Shaping a minibinder against Ybl138

We begin with a 67-residue, three-helix minibinder that lays its middle helix against Ybl138, from Escherichia coli, with an outer helix touching on either side. Every structure and outcome here comes from comparing computed models, with nothing measured.

The target sequence: MGRFQDGFRNGKKNIVSYYGNLLRVYLSSPVWSLVNYSLRHSQLESVSGFIAYRQKQMHTLKEIIAKPRLTGREFHDVRKIISQQVSYYDTLRSLDPENKEALQISRFLAAINGLMGDKHDDMVADDMENRQSYDAPMALDSDIRQRLELLISRFPL

The starting binder: MSPIEKLIDFLKKILEKFPKDPRVLKVVEEYLVILIFFYGQFDEEEKKKLKDLYKEFKKNKREVEKQ

Modelled complex:
């Protein structure tokens, strides 16, 4: 997780190498071998790295919300995944303003992110005032749980 | 020219050369997902080129779906 993100944070060269390998894998015909030749200066580290990162995010989300109770850290980890999806769909809407599907998904994600933000603020305040430990497992609000479950089931991320 | 710009330019070239090939459209789509995911880290020239690539991809995909 951090190693993969550190690679993207530390160098645009690693991103280009990743994309070159992706093209090589998916372009198996002899016609496409010339395409791979032009990309060798931009060798990407791994196609599988990005795919594995995204799969792990979804696995982590599903694992955490399957629990009846979440710690503040677990709640924060879920919200972090949701925030990344908000950013993705905000970018997609900027690139493609006529994409109604992206607008629908963006609005749904923004609602979840807002509810989780409000809840996380409450968790922090409760911990600071010694009413509830941030590290203690807490019931996940039913409206947040239902929306997260719907997201997983209906919107491929 | 940055490695990201080189990749985007390359994707534009293969999309121009093979505008209706389903394998090319699939590969360009997969790269677009990755590029959009890291969009916030790009400079203004990279962002502009990505927007142009995305527009061309959507136009070509729409035309293929009509056929």
């Amino acid at each position: 997780m951090g190693r993969f993100q550190d690679g993207f944070r530390n160098g645009k060269k690693n991103i280009v190498s990743y994309y070159g390998n992706l093209l090589r894998v998916y372009l198996s015909s002899p016609v496409w071998s010339l395409v791979n030749y032009s990309l060798r200066h931009s060798q990407l580290e791994s196609v599988s790295g990005f795919i594995a990162y995204r799969q792990k995010q979804m696995h982590t989300l599903k694992e955490i919300i399957a629990k009846p109770r979440l710690t503040g850290r677990e709640f924060h980890d879920v919200r972090k995944i949701i925030s990344q999806q908000v950013s993705y769909y905000d970018t997609l809407r900027s690139l493609d303003p006529e994409n109604k599907e992206a607008l629908q998904i963006s609005r749904f994600l923004a609602a979840i992110n807002g509810l989780m933000g409000d809840k996380h603020d409450d968790m922090v305040a409760d911990d600071m005032e010694n009413r509830q430990s941030y590290d203690a497992p807490m019931a996940l609000d039913s409206d947040i749980r239902q929306r997260l479950e719907l997201l997983i089931s209906r919107f491929p991320l | 020219m940055s490695p990201i710009e080189k990749l985007i330019d390359f994707l534009k070239k293969i999309l121009e050369k093979f505008p209706k090939d389903p394998r090319v459209l699939k590969v360009v789509e997969e790269y677009l997902v990755i590029l959009i995911f890291f969009y916030g880290q790009f400079d203004e020239e990279e962002k502009k080129k990505l927007k142009d690539l995305y527009k061309e991809f959507k136009k070509n995909k729409r035309e293929v779906e009509k056929q």

The binder's F37 sits among the target's F50, Y53, R54, Q84 and Y88, while its third helix reaches the target's L92, L95 and D96. Each design is compared with the incumbent, the best so far. Changes are always in the binder, and the residues they touch are the target's.

The first design combines E30Q, I36Y and E46Q. In the middle helix, I36 rests against Y88, T91 and L95; neither glutamate has a steady partner. This form is predicted to grip the target far less tightly. No reliable pose emerges, perhaps because tyrosine is too bulky for the isoleucine's place.

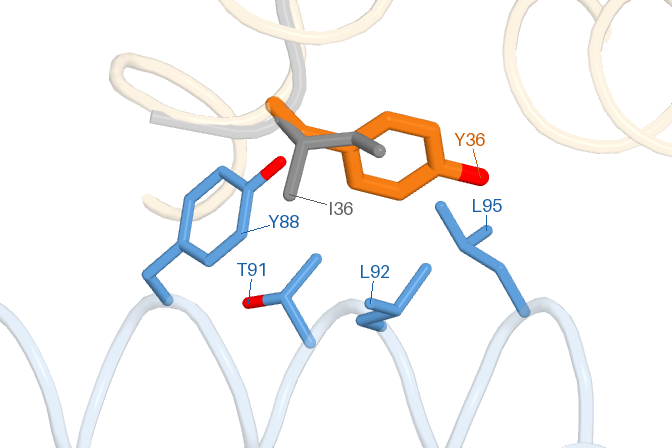
I36Y overlaid on the earlier pose near target Y88, T91 and L95, with the old side chain gray, the new one orange and target residues blue. In every panel, a dashed line is a polar contact in that particular model; the text goes by what most predictions agree on, which may be fewer bonds.

Next come L7I, R23Y and Y39L. L7 has no lasting contact, R23 grazes W32, and Y39 lies against T91. The modelled effect is strongly affinity-reducing. The binder finds no convincing placement; losing the ring beside T91 is one possible cause.

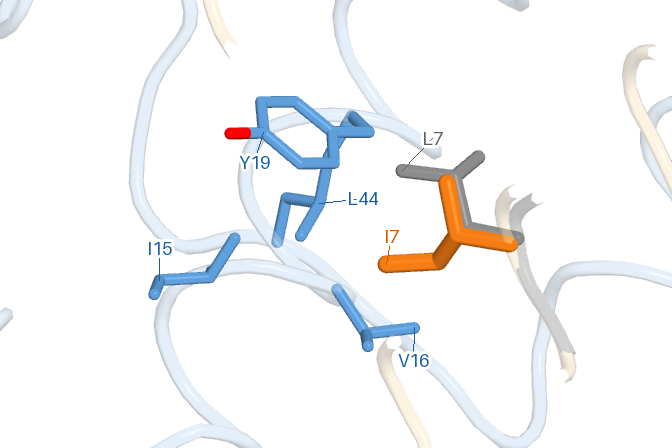
L7I overlaid on the earlier pose near target I15, V16, Y19 and L44.

Now consider F10R with Y39F. F10, in the first helix, contacts L23 and L39, and Y39 contacts T91. Carrying both changes, the binder is impaired in predicted binding. The pose moves, F39 keeps T91, and R10 only brushes L23, so lost hydrophobic packing may be the cost.

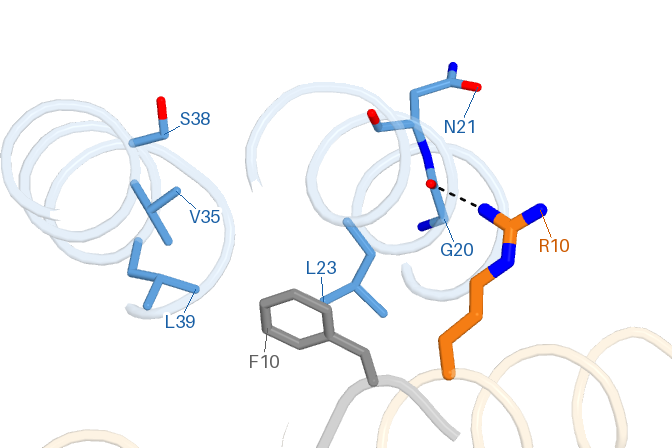
F10R near target L23, S38 and L39.

We pair V33K with Y39F, where the old residues meet Y88 and T91 respectively. The computed outcome is a large improvement, and both changes enter the incumbent. The binder repositions, with K33 skimming F50 and Y88 and F39 still on T91. These light contacts do not explain the gain.

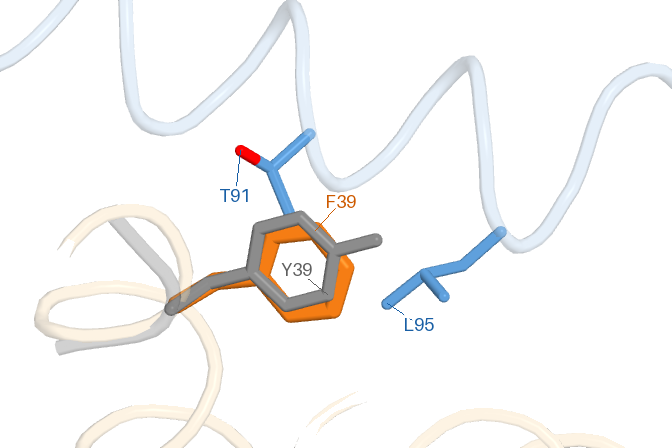
Y39F beside target T91 and L95.

Then come F38M and E46Q. In this incumbent, F38 nestles against F4, F8 and F50, while E46 has no regular partner. The variant is predicted to perform far worse, and its position becomes uncertain. Flexible methionine may replace the ring poorly, although E46Q also appeared in an earlier collapse.

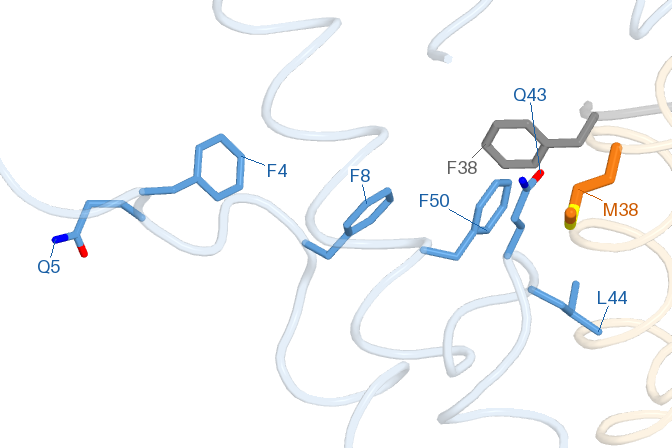
F38M near target F4, F8 and F50.

The next design has I4T, F10R and G40N. I4 grazes F8, F10 lies against L23, L27 and L39, and G40 has no stable contact. The modelled grip is about as tight as the incumbent's. In a shifted pose, R10 hydrogen-bonds to the backbone of S38 and H41, and N40 to S87. These bonds may offset lost packing, including binder F37 against target Y53.

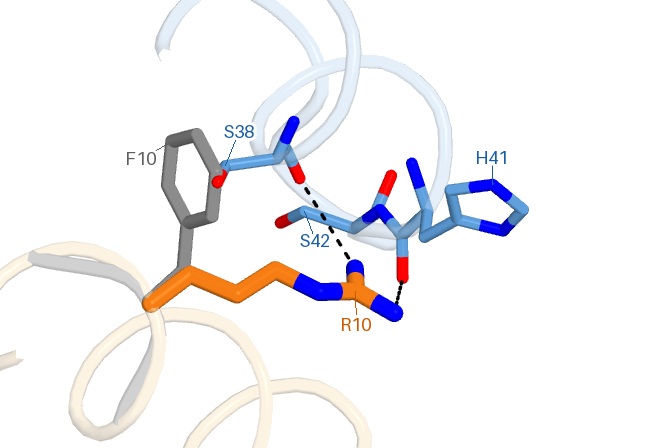
F10R near target S38, H41 and S42, with the old binder overlaid on the new pose.

Take K17Y, Y31R and K58M. K17 brushes W32, Y31 contacts Q43 and V47, and K58 forms a salt bridge with D96. The set is computed to be roughly affinity-neutral. R31 lies against L39 and V47, while Y17 and M58 lack steady partners. The binder's R62 takes over the bridge to D96, which may cover for the lysine.

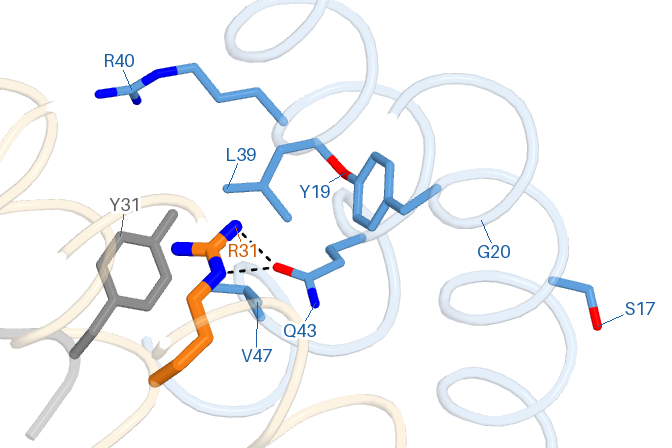
Y31R among target L39, Q43 and V47.

Here are I4T and F10R by themselves, replacing a light touch on F8 and packing against L23, L27 and L39. Predicted binding is essentially unchanged. R10 meets L34 and hydrogen-bonds to S38, again apparently trading hydrophobic contact for polar. Leaving out G40N makes little difference.

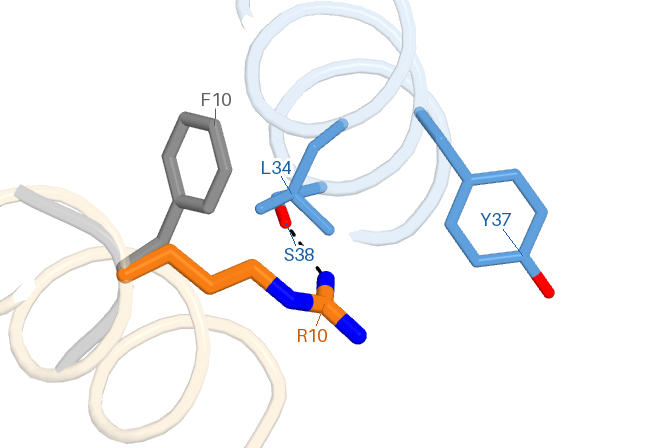
F10R near target L34, Y37 and S38, with the old binder overlaid on the new pose.

We turn to F10Y, R23A, L35K and F37A. F10 covers its leucine patch, F37 sits among F50, Y53, R54, Q84 and Y88, and the other two make no steady contact. The modelled outcome is a large loss, with no dependable pose. Cutting F37 to a methyl group plausibly empties a central site, though that change is not isolated.

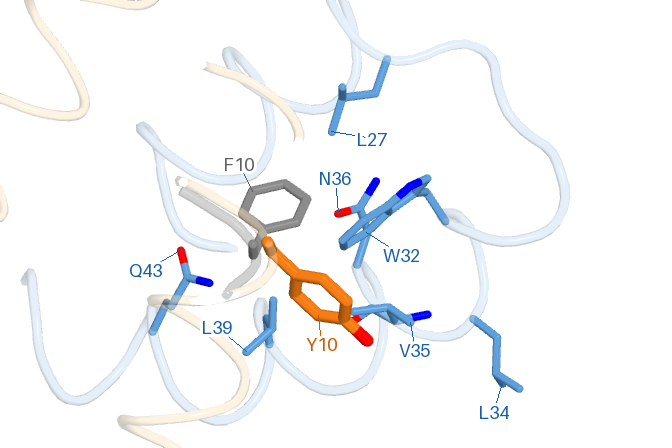
F10Y overlaid on the earlier pose near target L27, W32 and L39.

Next are V27I, E30F, Q41N and Y54W. V27 and E30 lack regular partners, and Q41 grazes Q5 and R9. Y54, in the third helix, lies against L92, L95 and D96 and hydrogen-bonds to that aspartate. This variant is predicted to fare far worse than the incumbent. Its placement is unresolved; tryptophan, larger and without the hydroxyl, may not reproduce the tyrosine's fit.

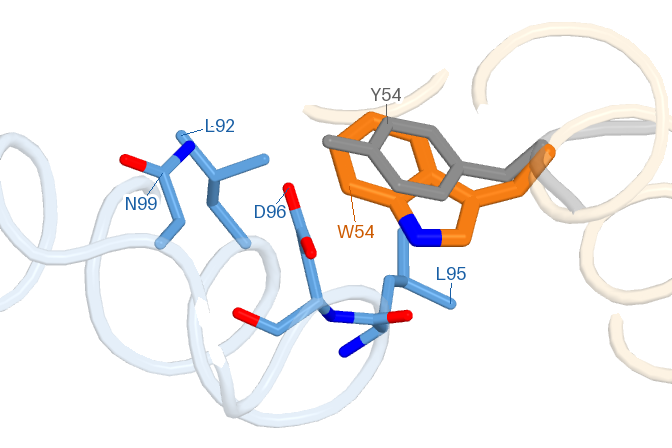
Y54W overlaid on the earlier pose near target L92, L95 and D96.

Now F10R comes with K12I and L50V. Of the old residues, only F10 has steady contacts, with L23, L27 and L39. This form is predicted to grip more tightly, and all three changes are carried forward. The pose shifts and V50 reaches L95, while R10 and I12 have no lasting partners. The new hydrophobic contact may help, and F10R's mixed results suggest that its effect depends on accompanying changes.

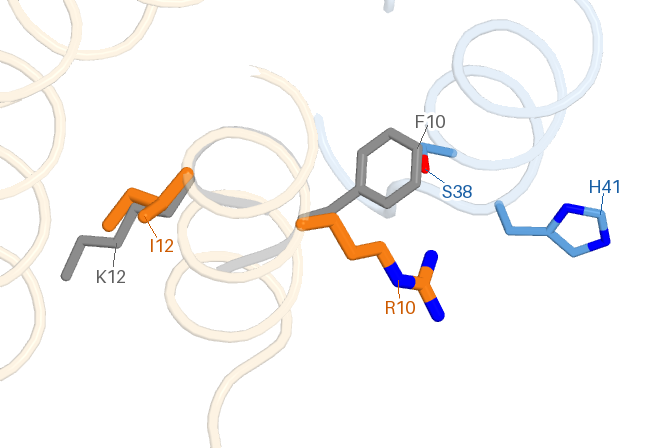
F10R and K12I with target S38 and H41, the old binder overlaid on the new pose.

From there we make I4T, V27I and I34V. I4 now contacts L44, V27 contacts L23, and I34 contacts V47 and F50. In the model, the combination is about affinity-neutral. T4 loses its partner, I27 moves to L27, and V34 keeps only F50. These positions seem to tolerate modest changes in size.

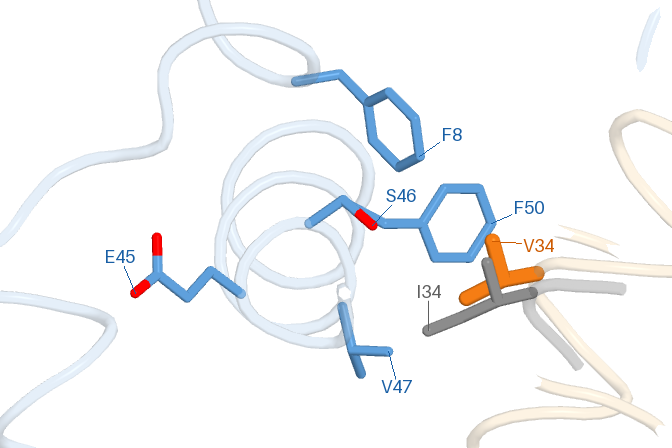
I34V near target V47 and F50.

Consider R23Q, K33R, K51R and Y54M. R23 has no steady partner, K33 skims F50 and Y88, K51 rests on L95, and Y54 engages L92, L95 and D96. Carrying these, the binder is greatly impaired in predicted binding. Both new arginines keep the lysines' contacts, but M54 retains only L95. The missing ring and hydrogen bond are a likely cause.

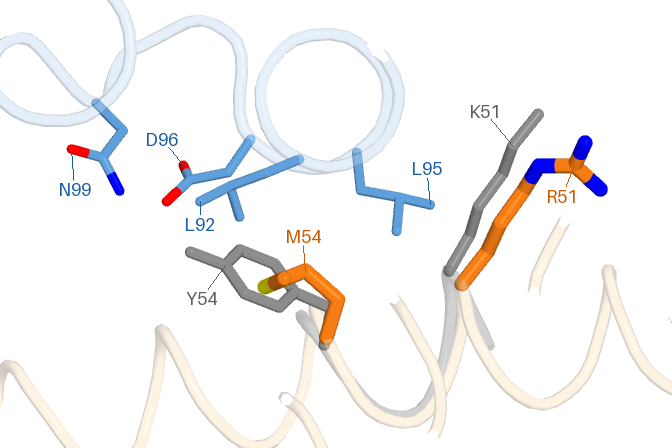
Y54M and K51R beside target L92, L95 and D96.

Then we have I4M, R23K, L35V and K51R. I4 contacts L44, L35 grazes it, K51 contacts L95, and R23 has no regular partner. The computed outcome is a loss. K23 reaches Y26, R51 keeps L95, and the shifted binder gains contacts with L34 and L39. Neither M4 nor V35 holds L44, which may outweigh those gains.

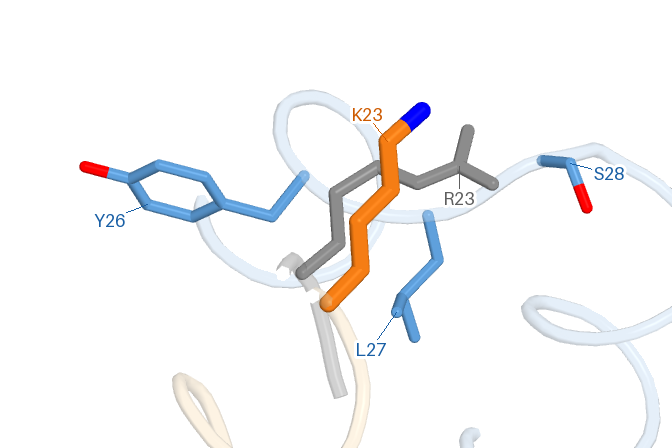
R23K near target Y26, L27 and S28.

The next design combines E30L, G40N and K51R. E30 brushes V47 and I51, G40 has no stable contact, and K51 lies on L95. It is predicted to perform on par with the incumbent. L30 settles against Y19, V47 and I51, N40 hydrogen-bonds to S87, and R51 keeps L95. The added contacts look suitable, yet bring no evident benefit.

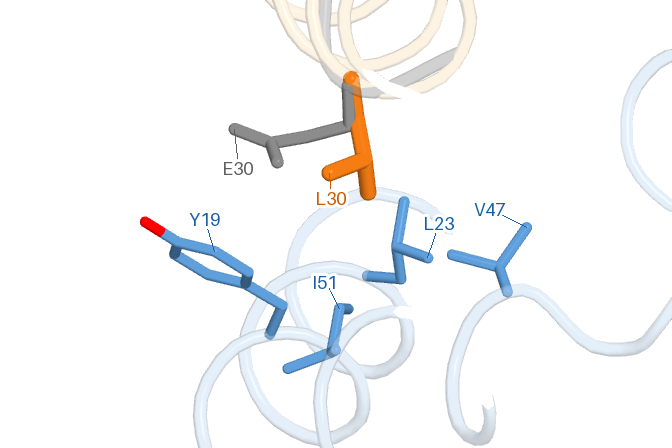
E30L among target Y19, L23, V47 and I51.

We also see G40N and K51R alone, replacing the unpartnered glycine and the lysine on L95. The modelled grip is about as tight as the incumbent's. N40 only skims S87 and T91, and R51 stays on L95, presumably because arginine also offers a hydrocarbon stem. Comparison with the preceding design suggests E30L adds little.

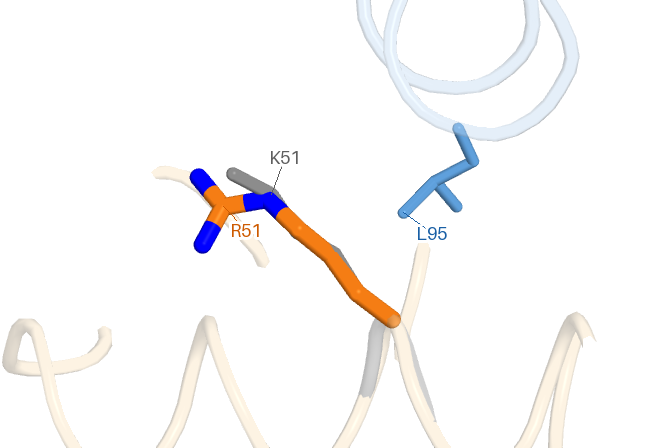
K51R beside target L95, with the old binder overlaid on the new pose.

Now take I14V, Y31F, F39L and K58E. I14 lacks a steady partner, Y31 contacts L39 and V47, F39 contacts T91 and L95, and K58 bridges to D96. The predicted effect is strongly affinity-reducing, leaving no trustworthy pose. Glutamate could repel D96, and leucine at binder position 39 again accompanies a collapse.

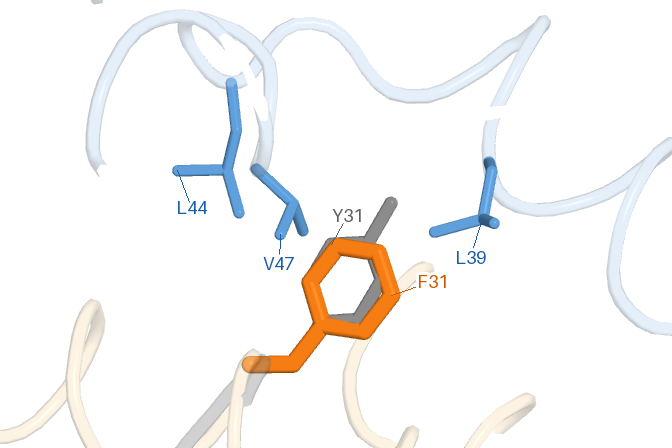
Y31F overlaid on the earlier pose near target L39, L44 and V47.

Next come F18Y, Q41N and Y54A. F18 and Q41 make no lasting contact, while Y54 engages L92, L95 and D96. With these changes, computed binding is greatly impaired, and no clear pose forms. Alanine can supply neither the tyrosine's packing nor its hydrogen bond, although Q41N also recurs from an earlier collapse.

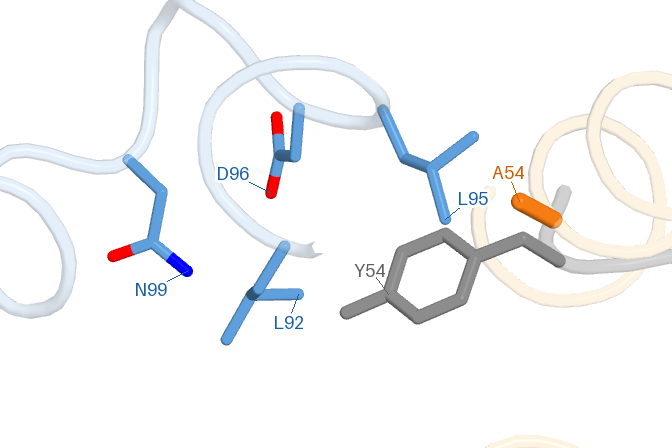
Y54A overlaid on the earlier pose near target L92, L95 and D96.

We then combine I4T, F38H, D43S and K51R. I4 contacts L44, F38 contacts F50, K51 contacts L95, and D43, in a loop, has no steady partner. The predicted outcome is an improvement, and all four changes are kept. H38 lies against L44 and E45 and hydrogen-bonds to E45, while the first helix gains contacts with L34, S38 and S42. Histidine's polar ring may suit this acidic edge, but D43S and the shifted pose could also contribute.

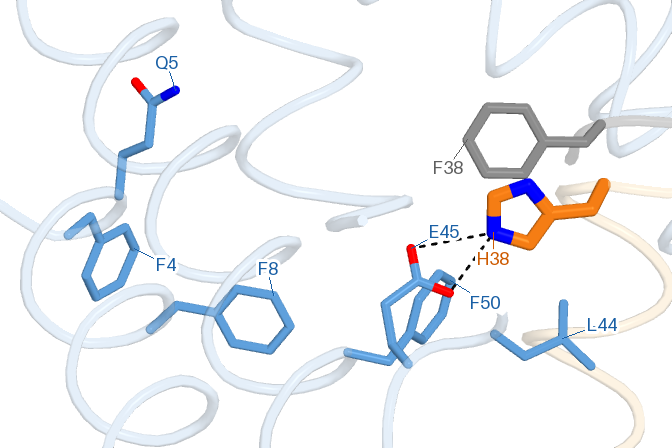
F38H near target L44, E45 and F50.

That design is the best overall, with a confidently modelled interface and predicted binding far better than the start. It carries I4T, F10R, K12I, V33K, F38H, Y39F, D43S, L50V and K51R.

The final sequence: MSPTEKLIDRLIKILEKFPKDPRVLKVVEEYLKILIFHFGQFSEEEKKKVRDLYKEFKKNKREVEKQ

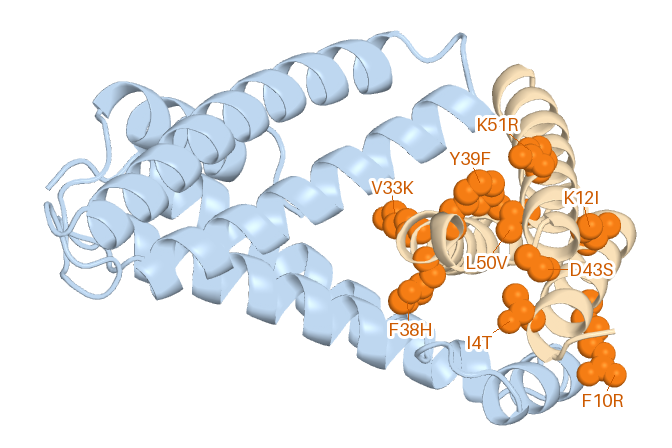
The final complex, with the target pale blue, the binder pale orange and side chains that differ from the start as orange spheres.

So what does Ybl138 want? The predictions favor a hydrophobic middle helix, with binder F37 among target F50, Y53, R54, Q84 and Y88, branched side chains at binder positions 34 and 36, and a ring at 39 against target T91. On the third helix, they favor Y54 against target L92, L95 and D96, with a positive charge nearby for that aspartate. The best model also places binder V50 on target L95, H38 at target E45 and R10 at target S38, and keeps K33 from the large predicted gain.

The predictions argue against replacing binder Y54, shrinking F37, enlarging I36, or putting leucine at 39 or an acid at 58. Designs with E46Q, Q41N or a change at R23 also fare poorly in the models, for reasons the contacts leave unclear. Because changes come in groups, each of these preferences remains an inference.